# A minibinder for a bacterial DUF4440 domain-containing protein

Target, a bacterial DUF4440 domain-containing protein: MEQTIIDLSKNKWDWMRERRLEELSNLFHEKAVFVHMGATFSKNEELDVLKSGSILYKNADIQETSVQIIGSTAILLNKIRLVAVVGGNEVTNPFVVTEVYVLQEDQWKLGSMSFTKLLVP

Starting binder: SADELRRLFEESGDPDLLRAFEAAIRSGDDDDVAVFLLELIQFALRNGISPEEEQRLKDAFKEAIANR

Predicted starting complex, target first:
């Protein structure tokens, strides 16, 4: 159960890096919301920025992972070091990324992803 | 110029974009720059800003940062 969520999250990071939009669209719940350091994107906006290359996820070095399964909801926290390109600028940041998965028709869908920057390197 | 961009963003009616712009210009910090770029990307998506115009805005922003 927890390992299923961990594996989904690892696949999600690979698909984001590889810009595999169909796989991401299938994983993302239709009502999913994505918080990028204060800016909240819809599912379509998140996919559009990957399609255009306005955001590129170059490398997510996953350092720690925790999972809490609460009924039909799973909350995964990834402590990562992320290399990303935002608006053409490459940046490297330490984050704790919150990923909320909801069980829908026997499939786990990503309902939210939030990037919380760590203030201490 | 920073003044031209400020005017544009004031007229846009997007207070988050304007605040992010001002913070980035004031500090020059990579975090504030990243926040502004994220707000600009979202603004462009929601307002149908062409990729060419978005690039012109990013280039103008880079000049404004360099001259601050």

Every structure and outcome here reflects how a predictive model saw the interface, and none was measured in a laboratory.

## 1. Arg46Thr

Arg46Thr sharply decreased predicted affinity, and the starting design remained the current lead. From the binder's third helix, Arg46 had formed a salt bridge with target Glu45 and a hydrogen bond to the backbone of target Thr40. Threonine is short and uncharged, so it probably could replace neither, and the variant could not be placed reliably on the target.

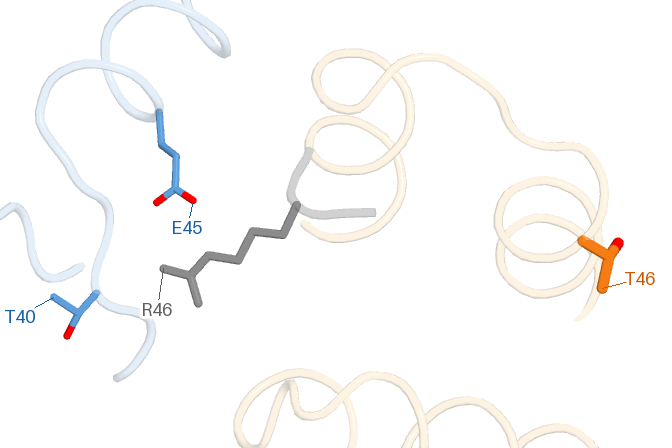
Arg46Thr, overlaid on the earlier pose near target Thr40 and Glu45, with the old side chain gray, the new one orange and target residues blue. The close-ups each come from a single predicted structure, whose polar contacts are dashed; the text counts only contacts that most of the models share.

## 2. Lys58Val

Lys58Val scored above the starting design and became the current lead. In the binder's fourth helix, Lys58 had rested against target loop residue Gly87, which valine only grazed. Elsewhere, binder Leu45 gained packing against target Phe41 and Val49, and binder Glu54 hydrogen-bonded to target Ser54. The shorter side chain may have let the binder settle more closely.

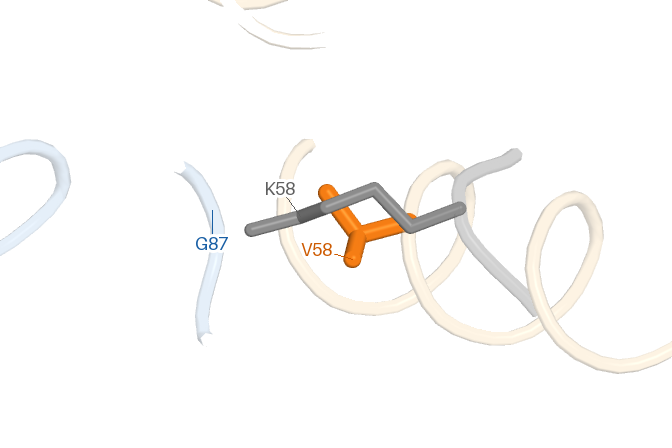
Lys58Val beside target Gly87.

## 3. Val33Ile + Leu38Gln + Leu45Tyr

Predicted affinity decreased with Val33Ile + Leu38Gln + Leu45Tyr. Binder position 33 stayed peripheral, but Gln38 traded leucine's packing on target His36, Met37, Ile55 and Val86 for backbone hydrogen bonds to target Met37 and Gly38. Binder Tyr45 left target Phe41 and Val49 for Asp48, and binder Arg46 lost its backbone bond. The lost nonpolar packing plausibly outweighed the new contacts, though no single substitution could be blamed.

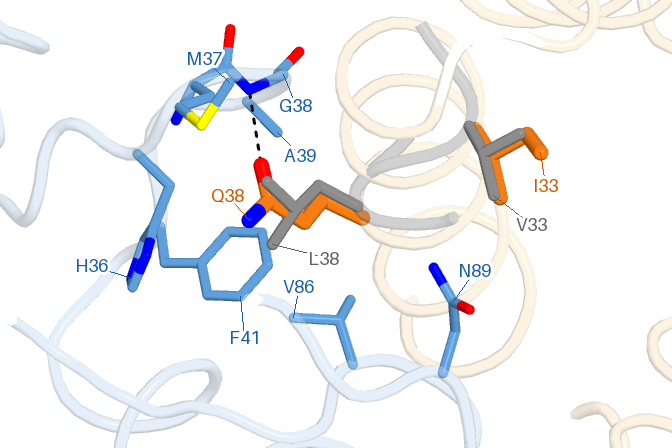
Leu38Gln and Val33Ile with target His36, Met37, Gly38, Val86 and Asn89.

## 4. Glu54Ala + Val58Ile

Glu54Ala + Val58Ile scored level with the current lead and was not kept. Alanine gave up the hydrogen bond to target Ser54, the longer isoleucine reached target Gly87, and binder Leu45 slipped off target Phe41. These changes may have cancelled, or each may have mattered little.

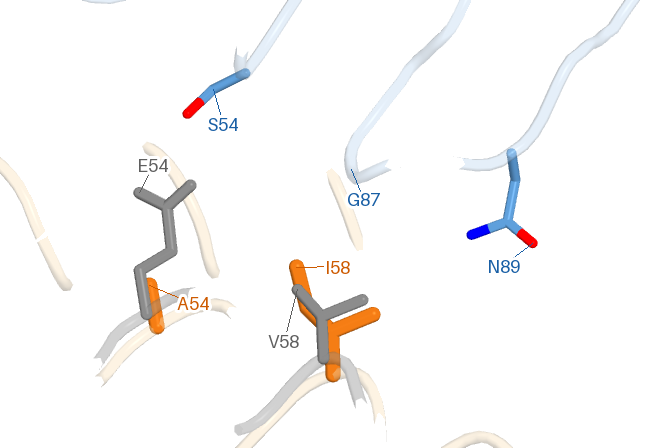
Val58Ile and Glu54Ala near target Ser54, Gly87 and Asn89.

## 5. Leu37Asp

Leu37Asp scored below the current lead. Binder Leu37, in the third helix, had lain against target Val86 and Asn89. Aspartate hydrogen-bonded to Asn89, as did binder Lys62, but the packing disappeared. A carboxylate is costly to pull out of water, and it was probably a poor substitute for leucine beside a valine.

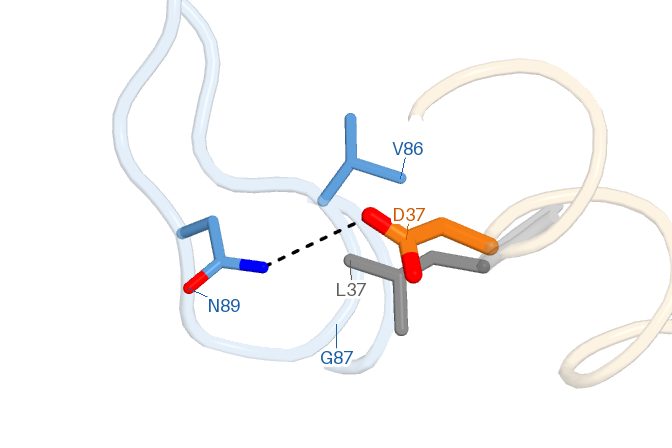
Leu37Asp near target Val86, Gly87 and Asn89.

## 6. Val33Thr

Val33Thr left predicted affinity essentially unchanged, and the current lead stood. Valine and the similarly shaped threonine both merely brushed target Asn89, suggesting that this binder position lay too far out for an added hydroxyl to matter.

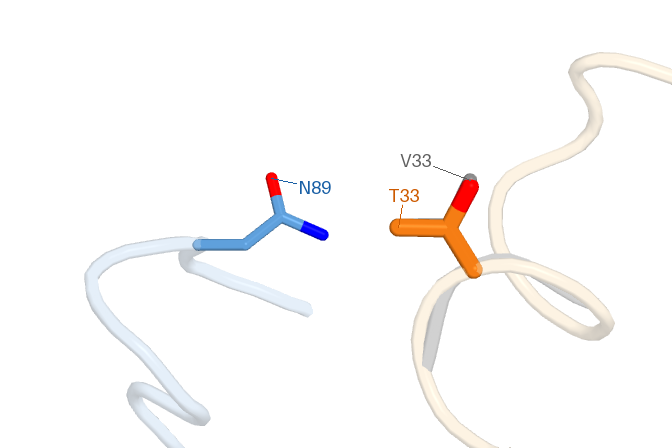
Val33Thr beside target Asn89.

## 7. Leu38Gly + Ile41Lys + Leu45Phe

Leu38Gly + Ile41Lys + Leu45Phe scored far below the current lead and produced no dependable binding arrangement. The original residues formed a nonpolar stripe along the third helix, with binder Ile41 touching target Val49, Ser54 and Val86. Removing a side chain, adding a charge and enlarging a leucine all at once probably spoiled that stripe's fit.

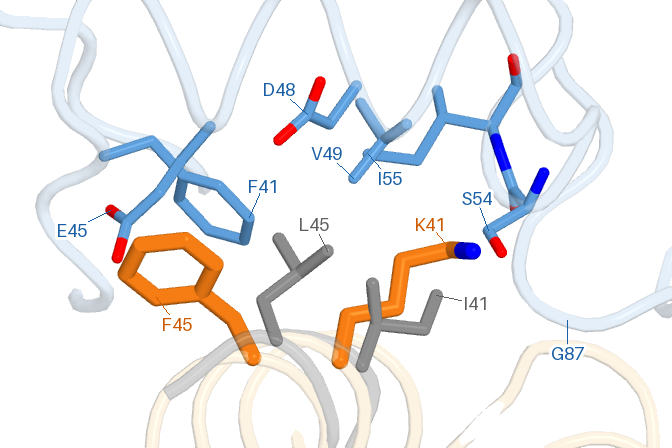
Ile41Lys and Leu45Phe, overlaid on the earlier pose near target Phe41, Glu45, Val49 and Ser54.

## 8. Leu37Gly

Predicted affinity decreased steeply with Leu37Gly. Where leucine had packed against target Val86 and Asn89, glycine made only faint contact with Val86. It offered no compensating hydrogen bond and also tends to loosen helices, which may explain why it fared worse than aspartate.

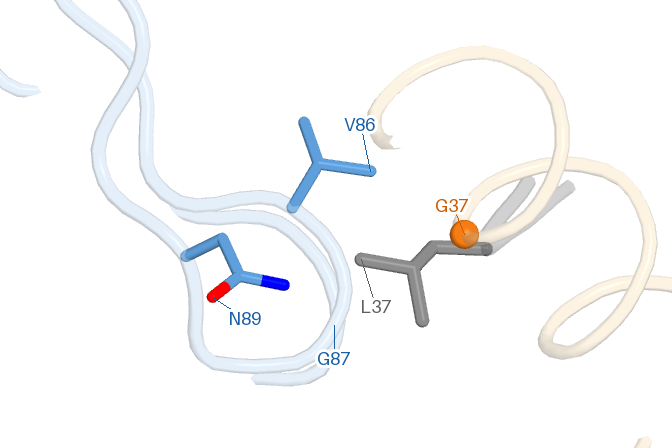
Leu37Gly near target Val86, Gly87 and Asn89.

## 9. Val35Tyr + Leu38Gly

Val35Tyr + Leu38Gly brought a large decrease in predicted affinity, leaving the binder's placement uncertain. Binder Val35 and Leu38 had both leaned on target Met37. This was another setback involving glycine at binder position 38, consistent with a need for bulk there, although crowding by the tyrosine could also have contributed.

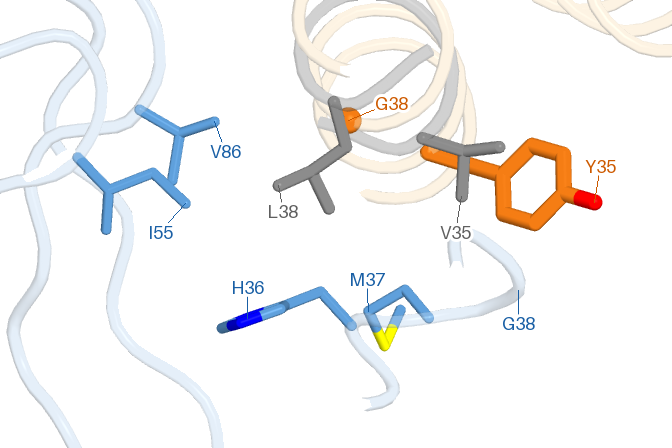
Leu38Gly and Val35Tyr with target His36, Met37, Ile55 and Val86.

## 10. Asp31Ser + Val35Ile + Leu45Phe

Asp31Ser + Val35Ile + Leu45Phe scored far below the current lead. Serine replaced a salt bridge to target Lys117 with a hydrogen bond, while isoleucine kept the contact with target Met37. Binder Phe45, like tyrosine before it, lay against target Glu45 and Asp48 and missed Phe41 and Val49. A ring may not fit where leucine did, but its effect was not separated from the others.

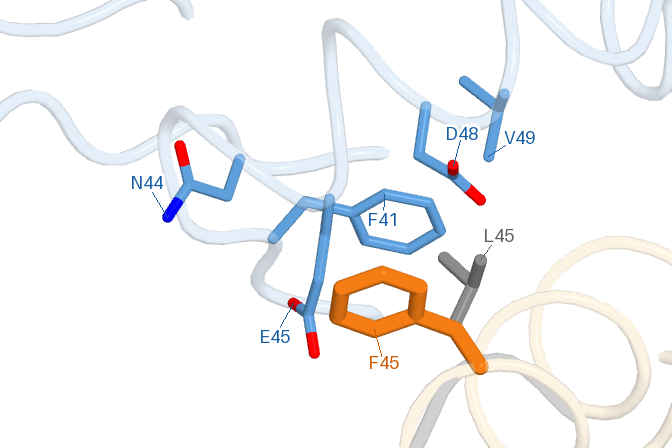
Leu45Phe with target Phe41, Glu45, Asp48 and Val49.

## 11. Leu38Tyr + Glu39Tyr

Predicted affinity increased with Leu38Tyr + Glu39Tyr, and both were carried into the new current lead. Binder Tyr38 preserved leucine's packing on target His36, Met37, Ile55 and Val86. Binder Glu39 had hardly reached the target, whereas Tyr39 covered target Ala39 and hydrogen-bonded to the backbone of target Gly38. Tyrosine's broad ring and hydroxyl seemed suited to this exposed stretch of small residues, though the credit belonged to the pair.

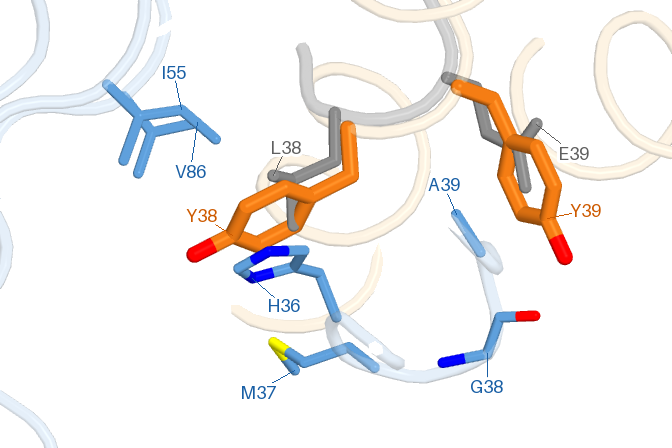
Leu38Tyr and Glu39Tyr with target His36, Met37, Gly38, Ala39, Ile55 and Val86.

## 12. Glu54His

Glu54His decreased predicted affinity. Histidine lost glutamate's hydrogen bond to target Ser54, and binder Ile41 shifted from target Val86 toward Phe41 and Ile55. The alanine variant had lost the same bond without a net penalty, so the repacking may have mattered too.

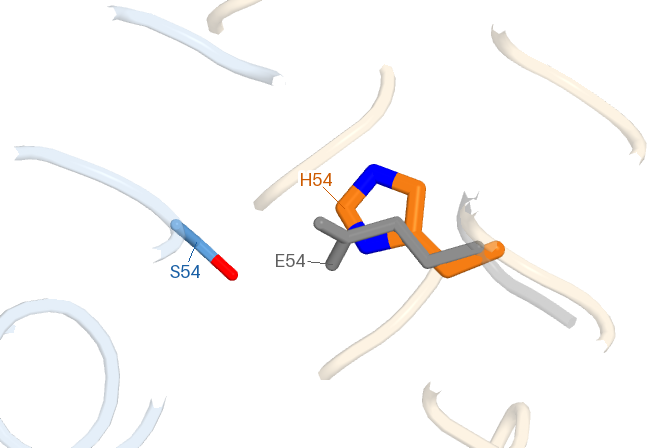
Glu54His beside target Ser54.

## 13. Ala34Glu

Ala34Glu scored above the current lead and replaced it. Binder Ala34, in the third helix, had scarcely reached target Met37. Glutamate packed against Met37 and target Val91 and hydrogen-bonded to target Asn93. Its carbon chain apparently filled unused space while its polar tip found a partner on the target's strand.

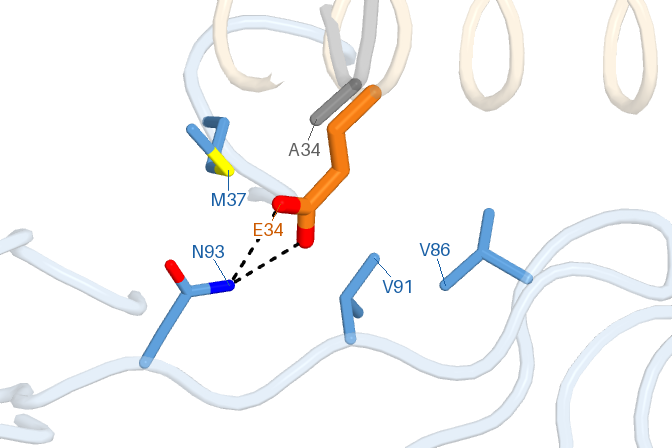
Ala34Glu with target Met37, Val91 and Asn93.

## 14. Glu34Phe + Leu37Trp + Arg46Lys

Glu34Phe + Leu37Trp + Arg46Lys scored below the current lead. Binder Phe34 kept target Val91 but lost Met37 and Asn93, while Trp37 touched the same partners as leucine. Binder Lys46 retained a positive charge yet made neither the salt bridge to target Glu45 nor the backbone bond to Thr40. That suggested arginine's reach and shape mattered, although the losses at position 34 could equally explain the result.

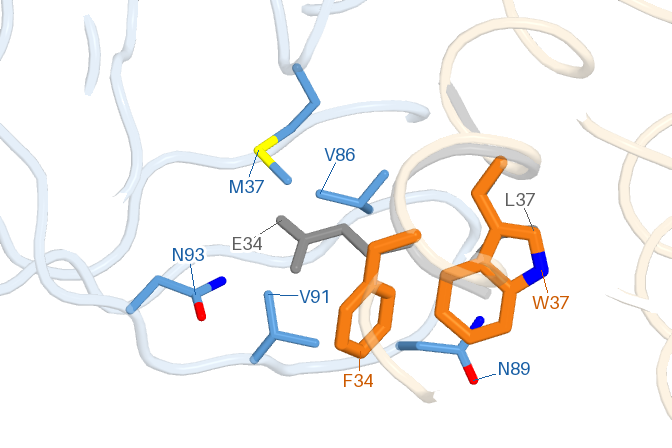
Glu34Phe and Leu37Trp with target Met37, Val86, Asn89, Val91 and Asn93.

## 15. Ile41Glu + Leu45Phe

With Ile41Glu + Leu45Phe, predicted affinity decreased greatly. Binder Glu41 hydrogen-bonded to target Ser54 but abandoned Val86, and binder Phe45 again missed target Phe41 and Val49. Binder Tyr38 also lost target Met37, and binder Arg46 lost its backbone bond, suggesting that the disturbance spread along the helix.

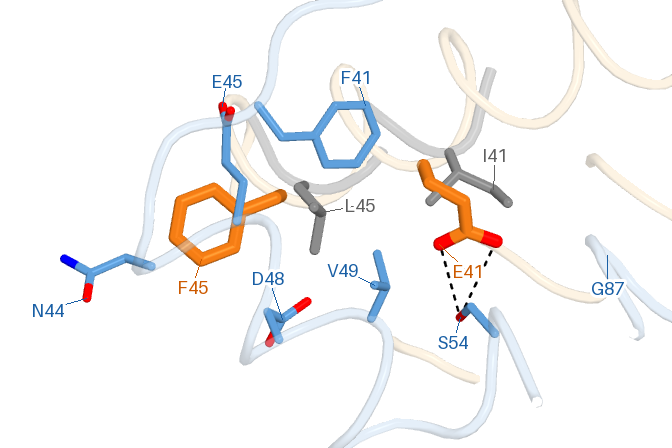
Ile41Glu and Leu45Phe near target Phe41, Glu45, Asp48, Val49 and Ser54.

## 16. Asp31Arg + Glu54Lys

Asp31Arg + Glu54Lys scored far below the current lead. Binder Lys54 still hydrogen-bonded to target Ser54, but Arg31 lost the salt bridge to target Lys117 and only skimmed the surface. Repulsion between arginine and Lys117 was a likely cause, though both substitutions reversed a charge.

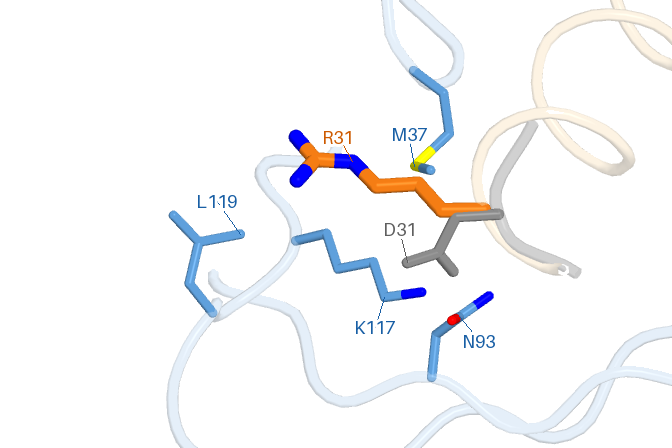
Asp31Arg near target Met37, Lys117 and Leu119.

## 17. Tyr38Trp + Leu45Phe + Glu54Thr

Predicted affinity decreased for Tyr38Trp + Leu45Phe + Glu54Thr. Binder Trp38 kept tyrosine's partners and added target Phe41, so the site appeared to have room for it. However, binder Phe45 again moved toward target Asp48, Thr54 made no lasting contact, and Arg46 lost its backbone bond. Any benefit from tryptophan may have been masked.

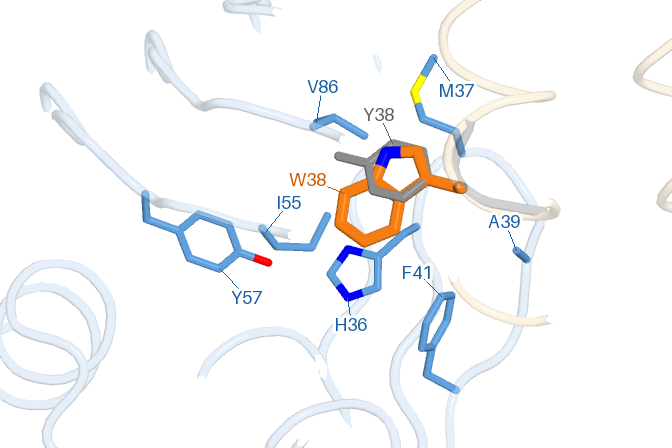
Tyr38Trp with target His36, Met37, Phe41, Ile55 and Val86.

## 18. Asp31Thr + Gln42Arg + Lys62Phe

Asp31Thr + Gln42Arg + Lys62Phe increased predicted affinity and became the current lead. Binder Thr31 hydrogen-bonded to target Lys117, so a salt bridge there was evidently dispensable. Binder Arg42 kept glutamine's contacts with target Phe41 and the Thr40 backbone. Binder Phe62 exchanged lysine's hydrogen bond to target Asn89 for packing, while binder Leu37 lost that neighbor. These contacts did not clearly explain the gain.

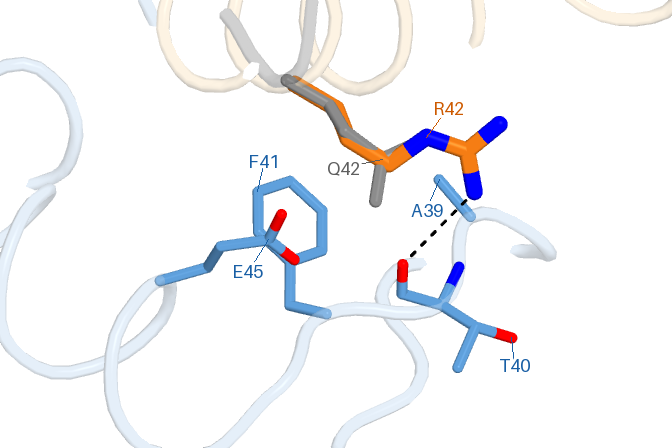
Gln42Arg near target Ala39, Thr40, Phe41 and Glu45.

## The resulting design

The best design overall came from variant 18 and carried Asp31Thr + Ala34Glu + Leu38Tyr + Glu39Tyr + Gln42Arg + Lys58Val + Lys62Phe. It scored far above the starting binder, with a confidently predicted interface.

Final sequence: SADELRRLFEESGDPDLLRAFEAAIRSGDDTDVEVFLYYLIRFALRNGISPEEEQRLVDAFFEAIANR

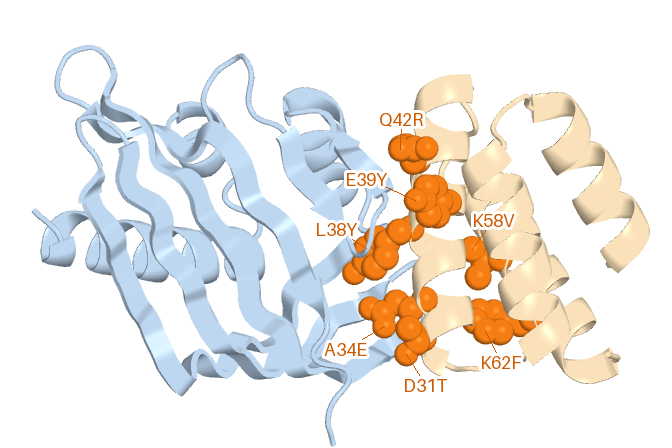
The whole final complex, with the target pale blue, the binder pale orange and side chains that differ from the start as orange spheres.

## What this target wants from a binder

The predictions favored a third helix with a well-fitted, largely nonpolar face. That meant a bulky residue such as tyrosine at binder position 38, against target His36, Met37, Ile55 and Val86, with Ile41 against target Val86 and Leu45 against target Phe41 and Val49. Binder Val35 covered target Met37, and leucine at position 37 outperformed aspartate and glycine.

Around that face, they favored binder Arg46 for target Glu45 and the Thr40 backbone, and binder Glu34 for target Met37, Val91 and Asn93. Binder Tyr39 and Arg42, which also bonded to the target's backbone, and Thr31, facing target Lys117, were supported only in combinations. In the fourth helix, valine was preferred to lysine at position 58, glutamate was preferred to histidine at 54, and Phe62 arrived as part of a favorable set.

The predictions argued against shortening Arg46 or stripping the side chain from position 37. Glycine at 38, a charge at 41, an aromatic ring at 45 and arginine at 31 also looked best avoided, although each was tested only alongside other substitutions. New hydrogen bonds generally did not rescue variants that had given up nonpolar packing.